# Minibinder changes against a cupin type-2 domain-containing protein

The target is a cupin type-2 domain-containing protein.

Target sequence: MHKHTRAPQRTAIHRLGLRTAAAVAITLAGLSGAQAATSTTDTIKAYKLCTGADNASHVLQGRIDQNMRNDVTAIHFKQSPAHASYDWHNDPEPQYVITLSGTLAFATRNGEKFTLHPGEVLIAEDNTGTGHRWSMVDDQPWRRGYVVLKPSAKDSFIPDDPVAAKVCSGS

Starting binder: SEAERELVAHLRSFIGINFPPEHRERVLRFLDENAERLAREVVEKGLTSAAEINSFFLKKLREGGLSEAVNEIPEA

All structures and binding effects described here are computed predictions, not experimental measurements.

## The helices and the C-terminal tail

Trial 1. With N18D+A51V, the predicted affinity of the binder falls far below that of its parent, the starting design. In the parent, binder Asn18 in helix 1 hydrogen-bonds to target Asn90, and binder Ala51 in helix 3 rests against target Pro94 and Pro151. The variant cannot be placed reliably on the target, so its contacts are unknown. A negative charge near target Asp91 or extra bulk against the prolines could be responsible. Neither change is kept.

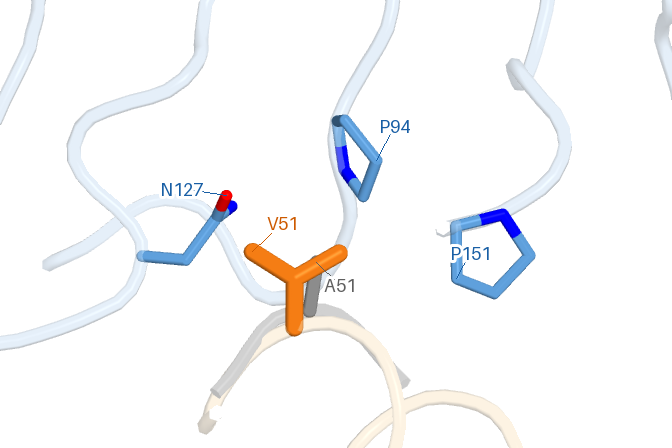
A51V beside target Pro94, Asn127 and Pro151, with the old side chain in gray, the new one in orange and target residues in blue. In every panel, a dashed line is a polar contact in that particular model; the text counts only contacts that most of the models share.

Trial 2. Assuming the binder acquires E6A, the complex is predicted to be about as stable as before. Neither glutamate nor alanine at this helix 1 position makes a lasting contact with the target, which probably explains the tolerance. Binder Ile17 loses contact with target Thr130 at no clear cost. The parent stays.

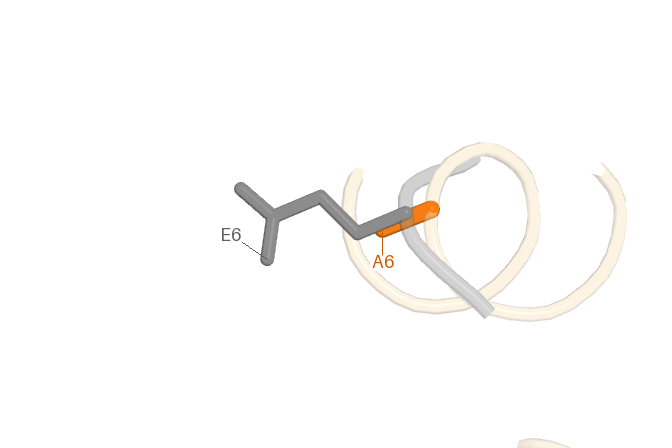
E6A, with no target residue near enough to be drawn.

Trial 3. Where E75L+A76G is made, the binder's modelled affinity slips. In the binder's tail, Leu75 keeps the packing and backbone hydrogen bond to target Tyr146 but loses glutamate's hydrogen bond to target His76. Binder Gly76 retains backbone bonds to target His89, Asp91 and Trp134 and adds one to His132, while helix 1 loses packing against target Asn90 and Thr130. The lost contacts or a floppier, glycine-tipped tail may outweigh the gains. Both changes are dropped.

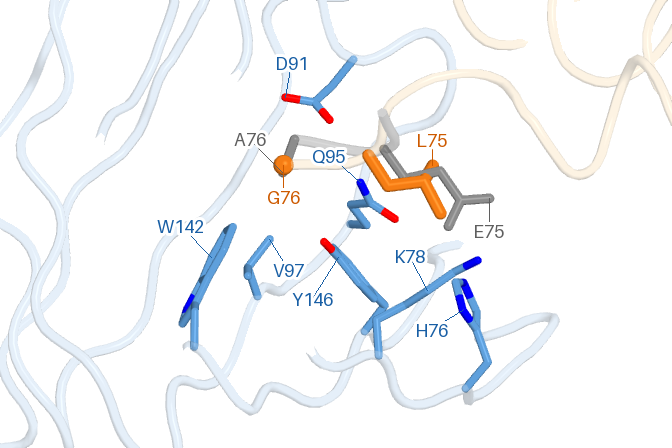
E75L+A76G among target His76, Lys78, Asp91, Gln95, Val97, Trp142 and Tyr146.

Trial 4. If the binder is changed by H10F+P74Y, it is expected to bind the target more strongly. Binder Pro74 lies against target Tyr86 and His89, whereas Tyr74 reaches target His76, Pro92, Glu93 and Val148 and hydrogen-bonds to Glu93. Next to it, binder Glu75 trades its bond to target His76 for a salt bridge with Lys78. In helix 1, Phe10 only grazes target Thr128, as histidine does. The contacts point to tyrosine's ring and hydroxyl, but this trial cannot divide the credit. The double variant becomes the parent.

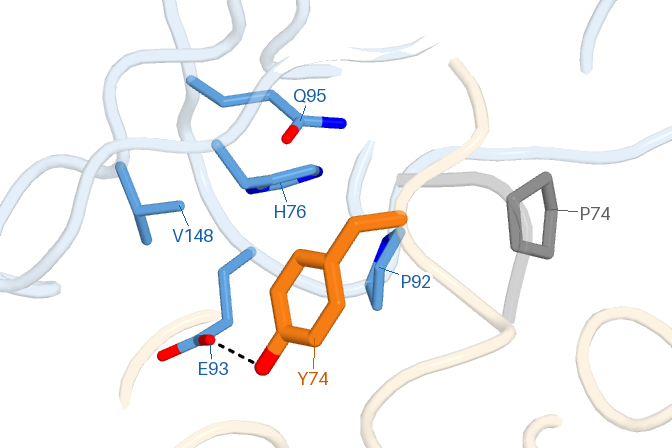
P74Y with target His76, Pro92, Glu93, Gln95 and Val148, the old binder overlaid on the new pose.

## Around the target loops at Asn90 and Asn127

Trial 5. With N18H, the predicted affinity for the target rises. Binder His18 preserves asparagine's hydrogen bond to target Asn90 and adds packing along Asn90, Asp91 and Pro92. Binder Ala51 also picks up target Asn127. The imidazole probably suits this loop because it offers a flat surface while remaining a hydrogen-bond partner. His18 is carried forward.

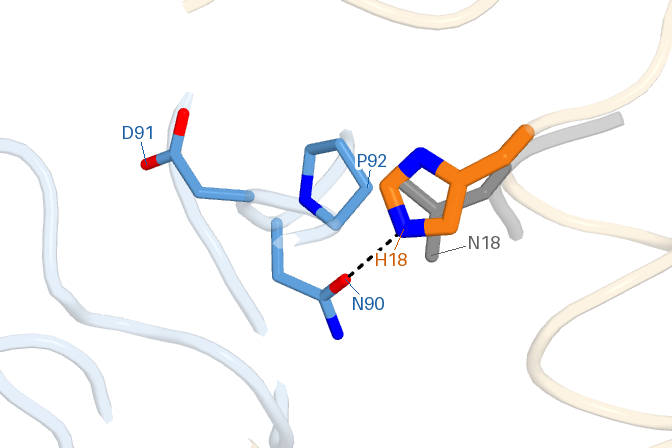
N18H beside target Asn90, Asp91 and Pro92.

Trial 6. Assuming the binder acquires H18Y+N54Q, the modelled complex is much less stable. In the parent, binder His18 lies along the target's Asn90 loop, and binder Asn54 in helix 3 bridges the backbones of target Pro92 and Asn127 with hydrogen bonds. No dependable bound structure emerges for the variant. Both replacements are longer and may overshoot closely spaced partners, though either alone could account for the result. The parent is unchanged.

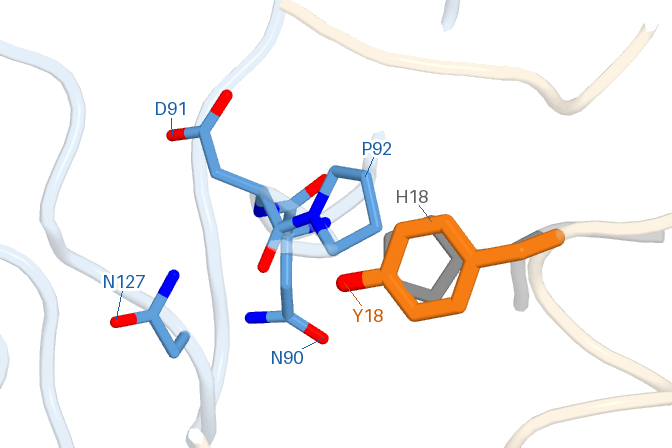
H18Y with target Asn90, Asp91, Pro92 and Asn127.

Trial 7. Where S55W+I73V is made, computed affinity drops steeply. Binder Trp55 in helix 3 still touches target Pro151 but lacks serine's hydrogen bond to target Glu93, and neighbouring Asn54 loses its bond to target Asn127. In the tail, Val73 meets target Pro92 just as isoleucine does. A bulky ring in a site suited to a small polar group is the likelier cause, although it is not tested alone. Neither change is kept.

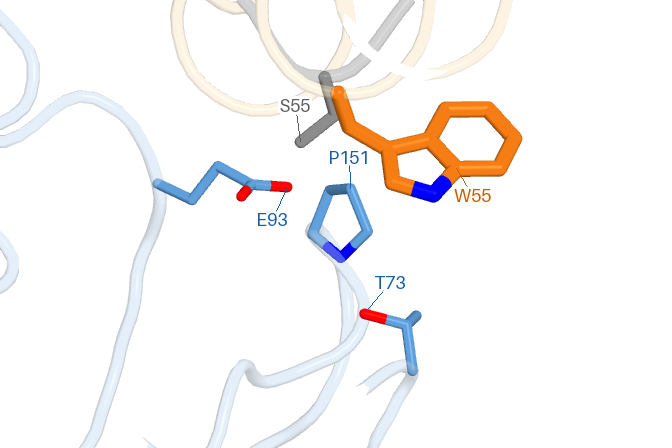
S55W near target Thr73, Glu93 and Pro151.

Trial 8. If the binder takes on F10I, it is predicted to bind less strongly. Binder Phe10 brushes target Thr128, while Ile10 has no persistent target contact, and binder Ala51 loses target Asn127. So light a contact hardly explains the result; the β-branched isoleucine may also support helix 1 less well. Phe10 stays.

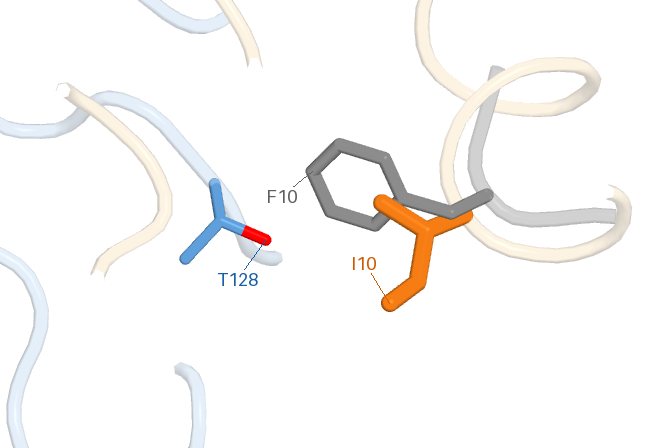
F10I beside target Thr128.

## Helix 3 and the tail's contacts with the target strands

Trial 9. With N54Y+E75T, the expected affinity falls sharply. Binder Tyr54 merely skims target Pro92 and Asn127, where asparagine bonds to both backbones. In the current parent, binder Glu75 forms salt bridges with target Lys78 and Arg144 and leans on Tyr86; Thr75 instead contacts target Pro92 and Tyr146 and hydrogen-bonds to Gln95. Both trials replacing Asn54 fare badly, suggesting that its short amide matters, but each includes another change. The pair is dropped.

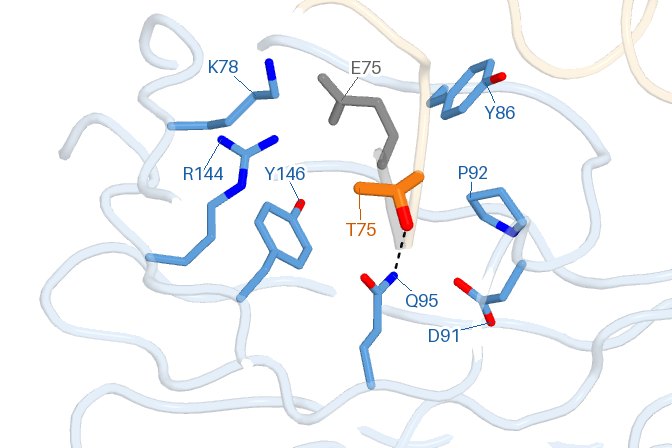
E75T among target Lys78, Tyr86, Asp91, Pro92, Gln95, Arg144 and Tyr146.

Trial 10. Assuming the binder acquires S55K+E75Q, the complex is predicted to be far less stable. Binder Lys55 keeps contact with target Pro151 but loses the hydrogen bond to Glu93 and, despite its opposite charge, forms no salt bridge there. Binder Gln75 exchanges glutamate's salt bridges for packing against target His76 and Tyr146 and hydrogen bonds to His89 and Gln95. As with tryptophan, size at position 55 may be the problem, though the two changes are not separated. The parent stays.

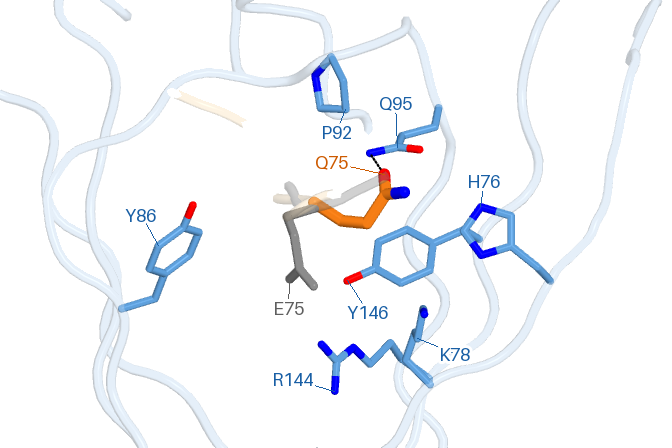
E75Q among target His76, Lys78, Tyr86, Pro92, Gln95, Arg144 and Tyr146.

Trial 11. Where A50T+A51S is made, modelled affinity declines steeply. In helix 3, binder Ala50 sits against target Asn127 and Thr128, but Thr50 keeps only Thr128. Binder Ala51 meets target Pro94, Asn127 and Pro151, but Ser51 keeps only Pro94. This close-fitting patch seems to prefer plain methyl groups, and alanine also favors a helix more than either replacement. Both alanines are retained.

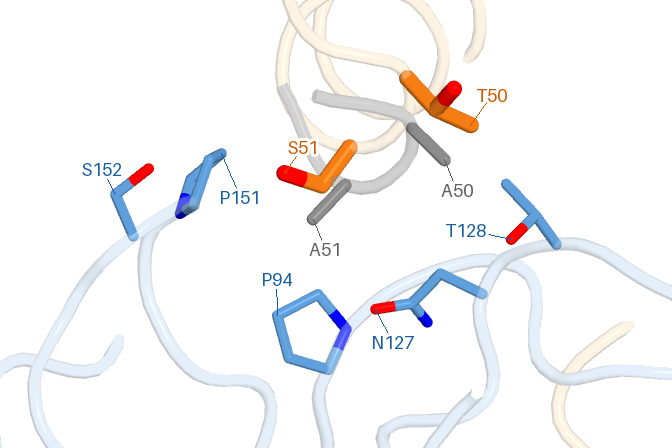
A50T+A51S with target Pro94, Asn127, Thr128, Pro151 and Ser152.

Trial 12. If the binder is changed by E52Q, it is expected to bind about as strongly as before. Binder Gln52 in helix 3 keeps glutamate's contact with target Pro151 and adds a hydrogen bond to Ser152. Meanwhile, binder Ile17 and Ala51 lose target Asn90 and Asn127, respectively. The charge appears dispensable, and the new bond brings no net benefit. The change is not carried forward.

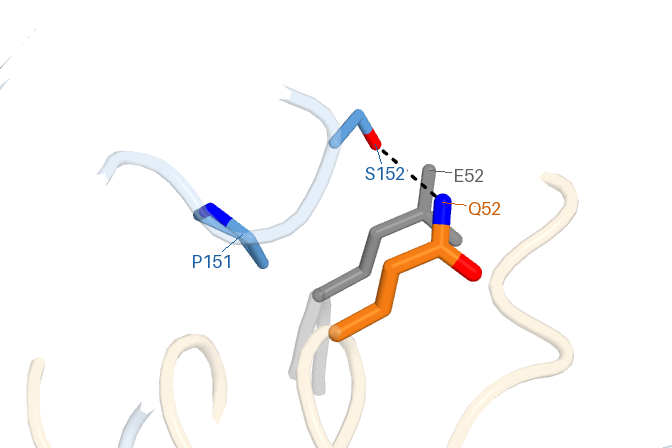
E52Q beside target Pro151 and Ser152.

Trial 13. With K45R+E75P, the binder's predicted affinity rises. Binder position 45 in helix 2 has no lasting target contact as lysine or arginine. Binder Pro75 gives up the salt bridges, rests against target Lys78 and Tyr146, and hydrogen-bonds through its backbone to Gln95. Binder Tyr74 shifts from target His76 to Tyr86, and binder Ala76 gains packing against target Asp91.

Proline may hold the tail in a shape that fits the strands. The leucine, threonine and glutamine variants also reach target Tyr146 but lack that rigidity, although every comparison, including this one, involves a second change. Both changes enter the parent.

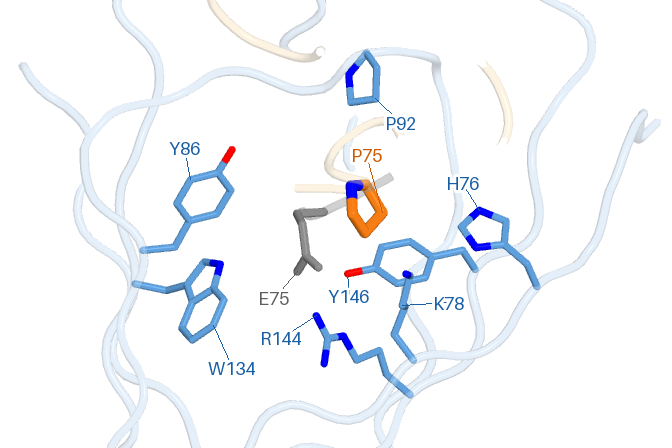
E75P among target His76, Lys78, Tyr86, Pro92, Trp134, Arg144 and Tyr146.

## Target Tyr86 and the Pro94/Pro151 patch

Trial 14. Assuming the binder acquires E72Q+Y74P, the computed complex is less stable. Binder position 72 in helix 4 holds no regular target contact in either form. Pro74 in the tail touches target Tyr86, as Tyr74 does, but binder Pro75 loses its backbone bond to target Gln95. Together with trial 4, this suggests that tyrosine positions the tail better than proline, though neither trial isolates it. The parent stays.

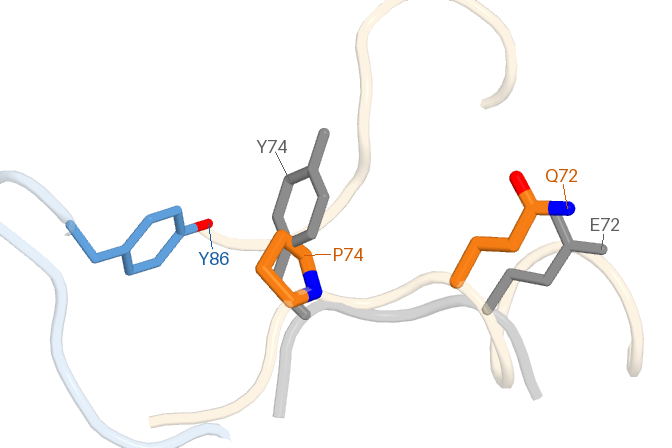
E72Q+Y74P with target Tyr86.

Trial 15. Where F10L+A51V is made, predicted affinity drops a long way. Binder Leu10 loses the faint contact with target Thr128. Binder Val51 keeps target Pro94 and Pro151 and adds Asn127, but binder Ala50 loses target Asn127 and Thr128, and binder Asn54 loses its bond to the target Pro92 backbone. Valine may wedge helix 3 out of place, which would also fit trial 1. Since replacing Phe10 is costly by itself in trial 8, both changes may contribute. Neither is kept.

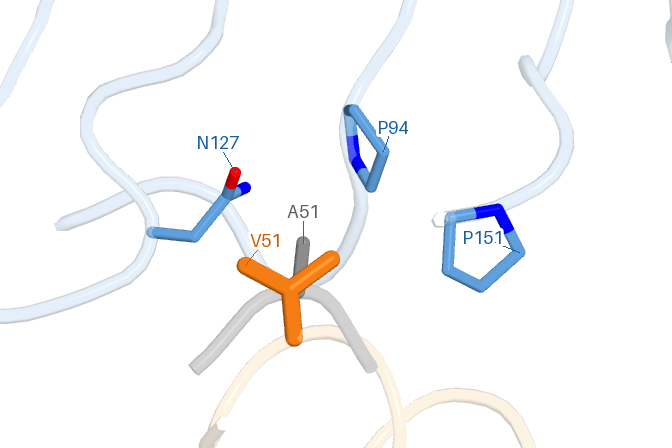
A51V beside target Pro94, Asn127 and Pro151.

## The whole interface

The best design comes from trial 13. It carries H10F+N18H+K45R+P74Y+E75P and is predicted to bind far better than the starting binder, with a confidently modelled interface.

Final binder: SEAERELVAFLRSFIGIHFPPEHRERVLRFLDENAERLAREVVERGLTSAAEINSFFLKKLREGGLSEAVNEIYPA

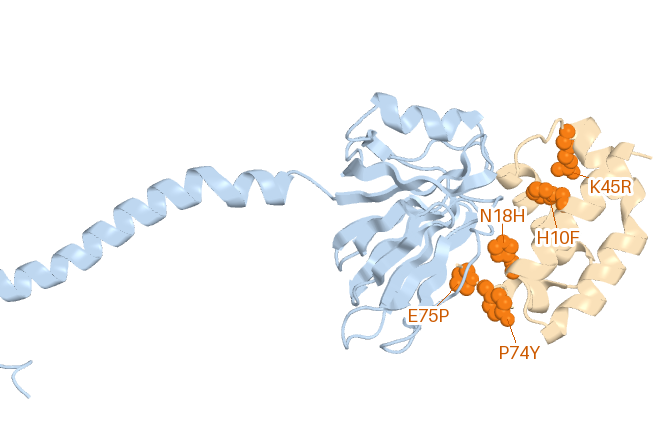
The final complex, with the target in pale blue, the binder in pale orange and side chains that differ from the start as orange spheres.

The predictions favor a binder that surrounds the target stretch from His89 to Pro94. In helix 1, Phe14 and Ile17 supply nonpolar contacts to target Pro92 and His89. Histidine is preferred over asparagine at binder position 18, and phenylalanine over isoleucine at 10, each on the evidence of a single change.

In helix 3, the predictions favor small residues: alanines at 50 and 51, Asn54 to bridge the target backbone, and Ser55 to bond with target Glu93, which binder Leu58 also contacts. Position 52 accepts glutamate or glutamine. In the tail, they favor an aromatic Tyr74 and a rigid Pro75 against target Tyr86, Lys78 and Tyr146, with no need for a salt bridge at 75.

Mostly on the evidence of paired changes, the predictions argue against larger or more polar residues at binder positions 50 and 51, longer side chains at 54 and 55, aspartate or tyrosine at 18, proline at 74, and aliphatic replacements for Phe10.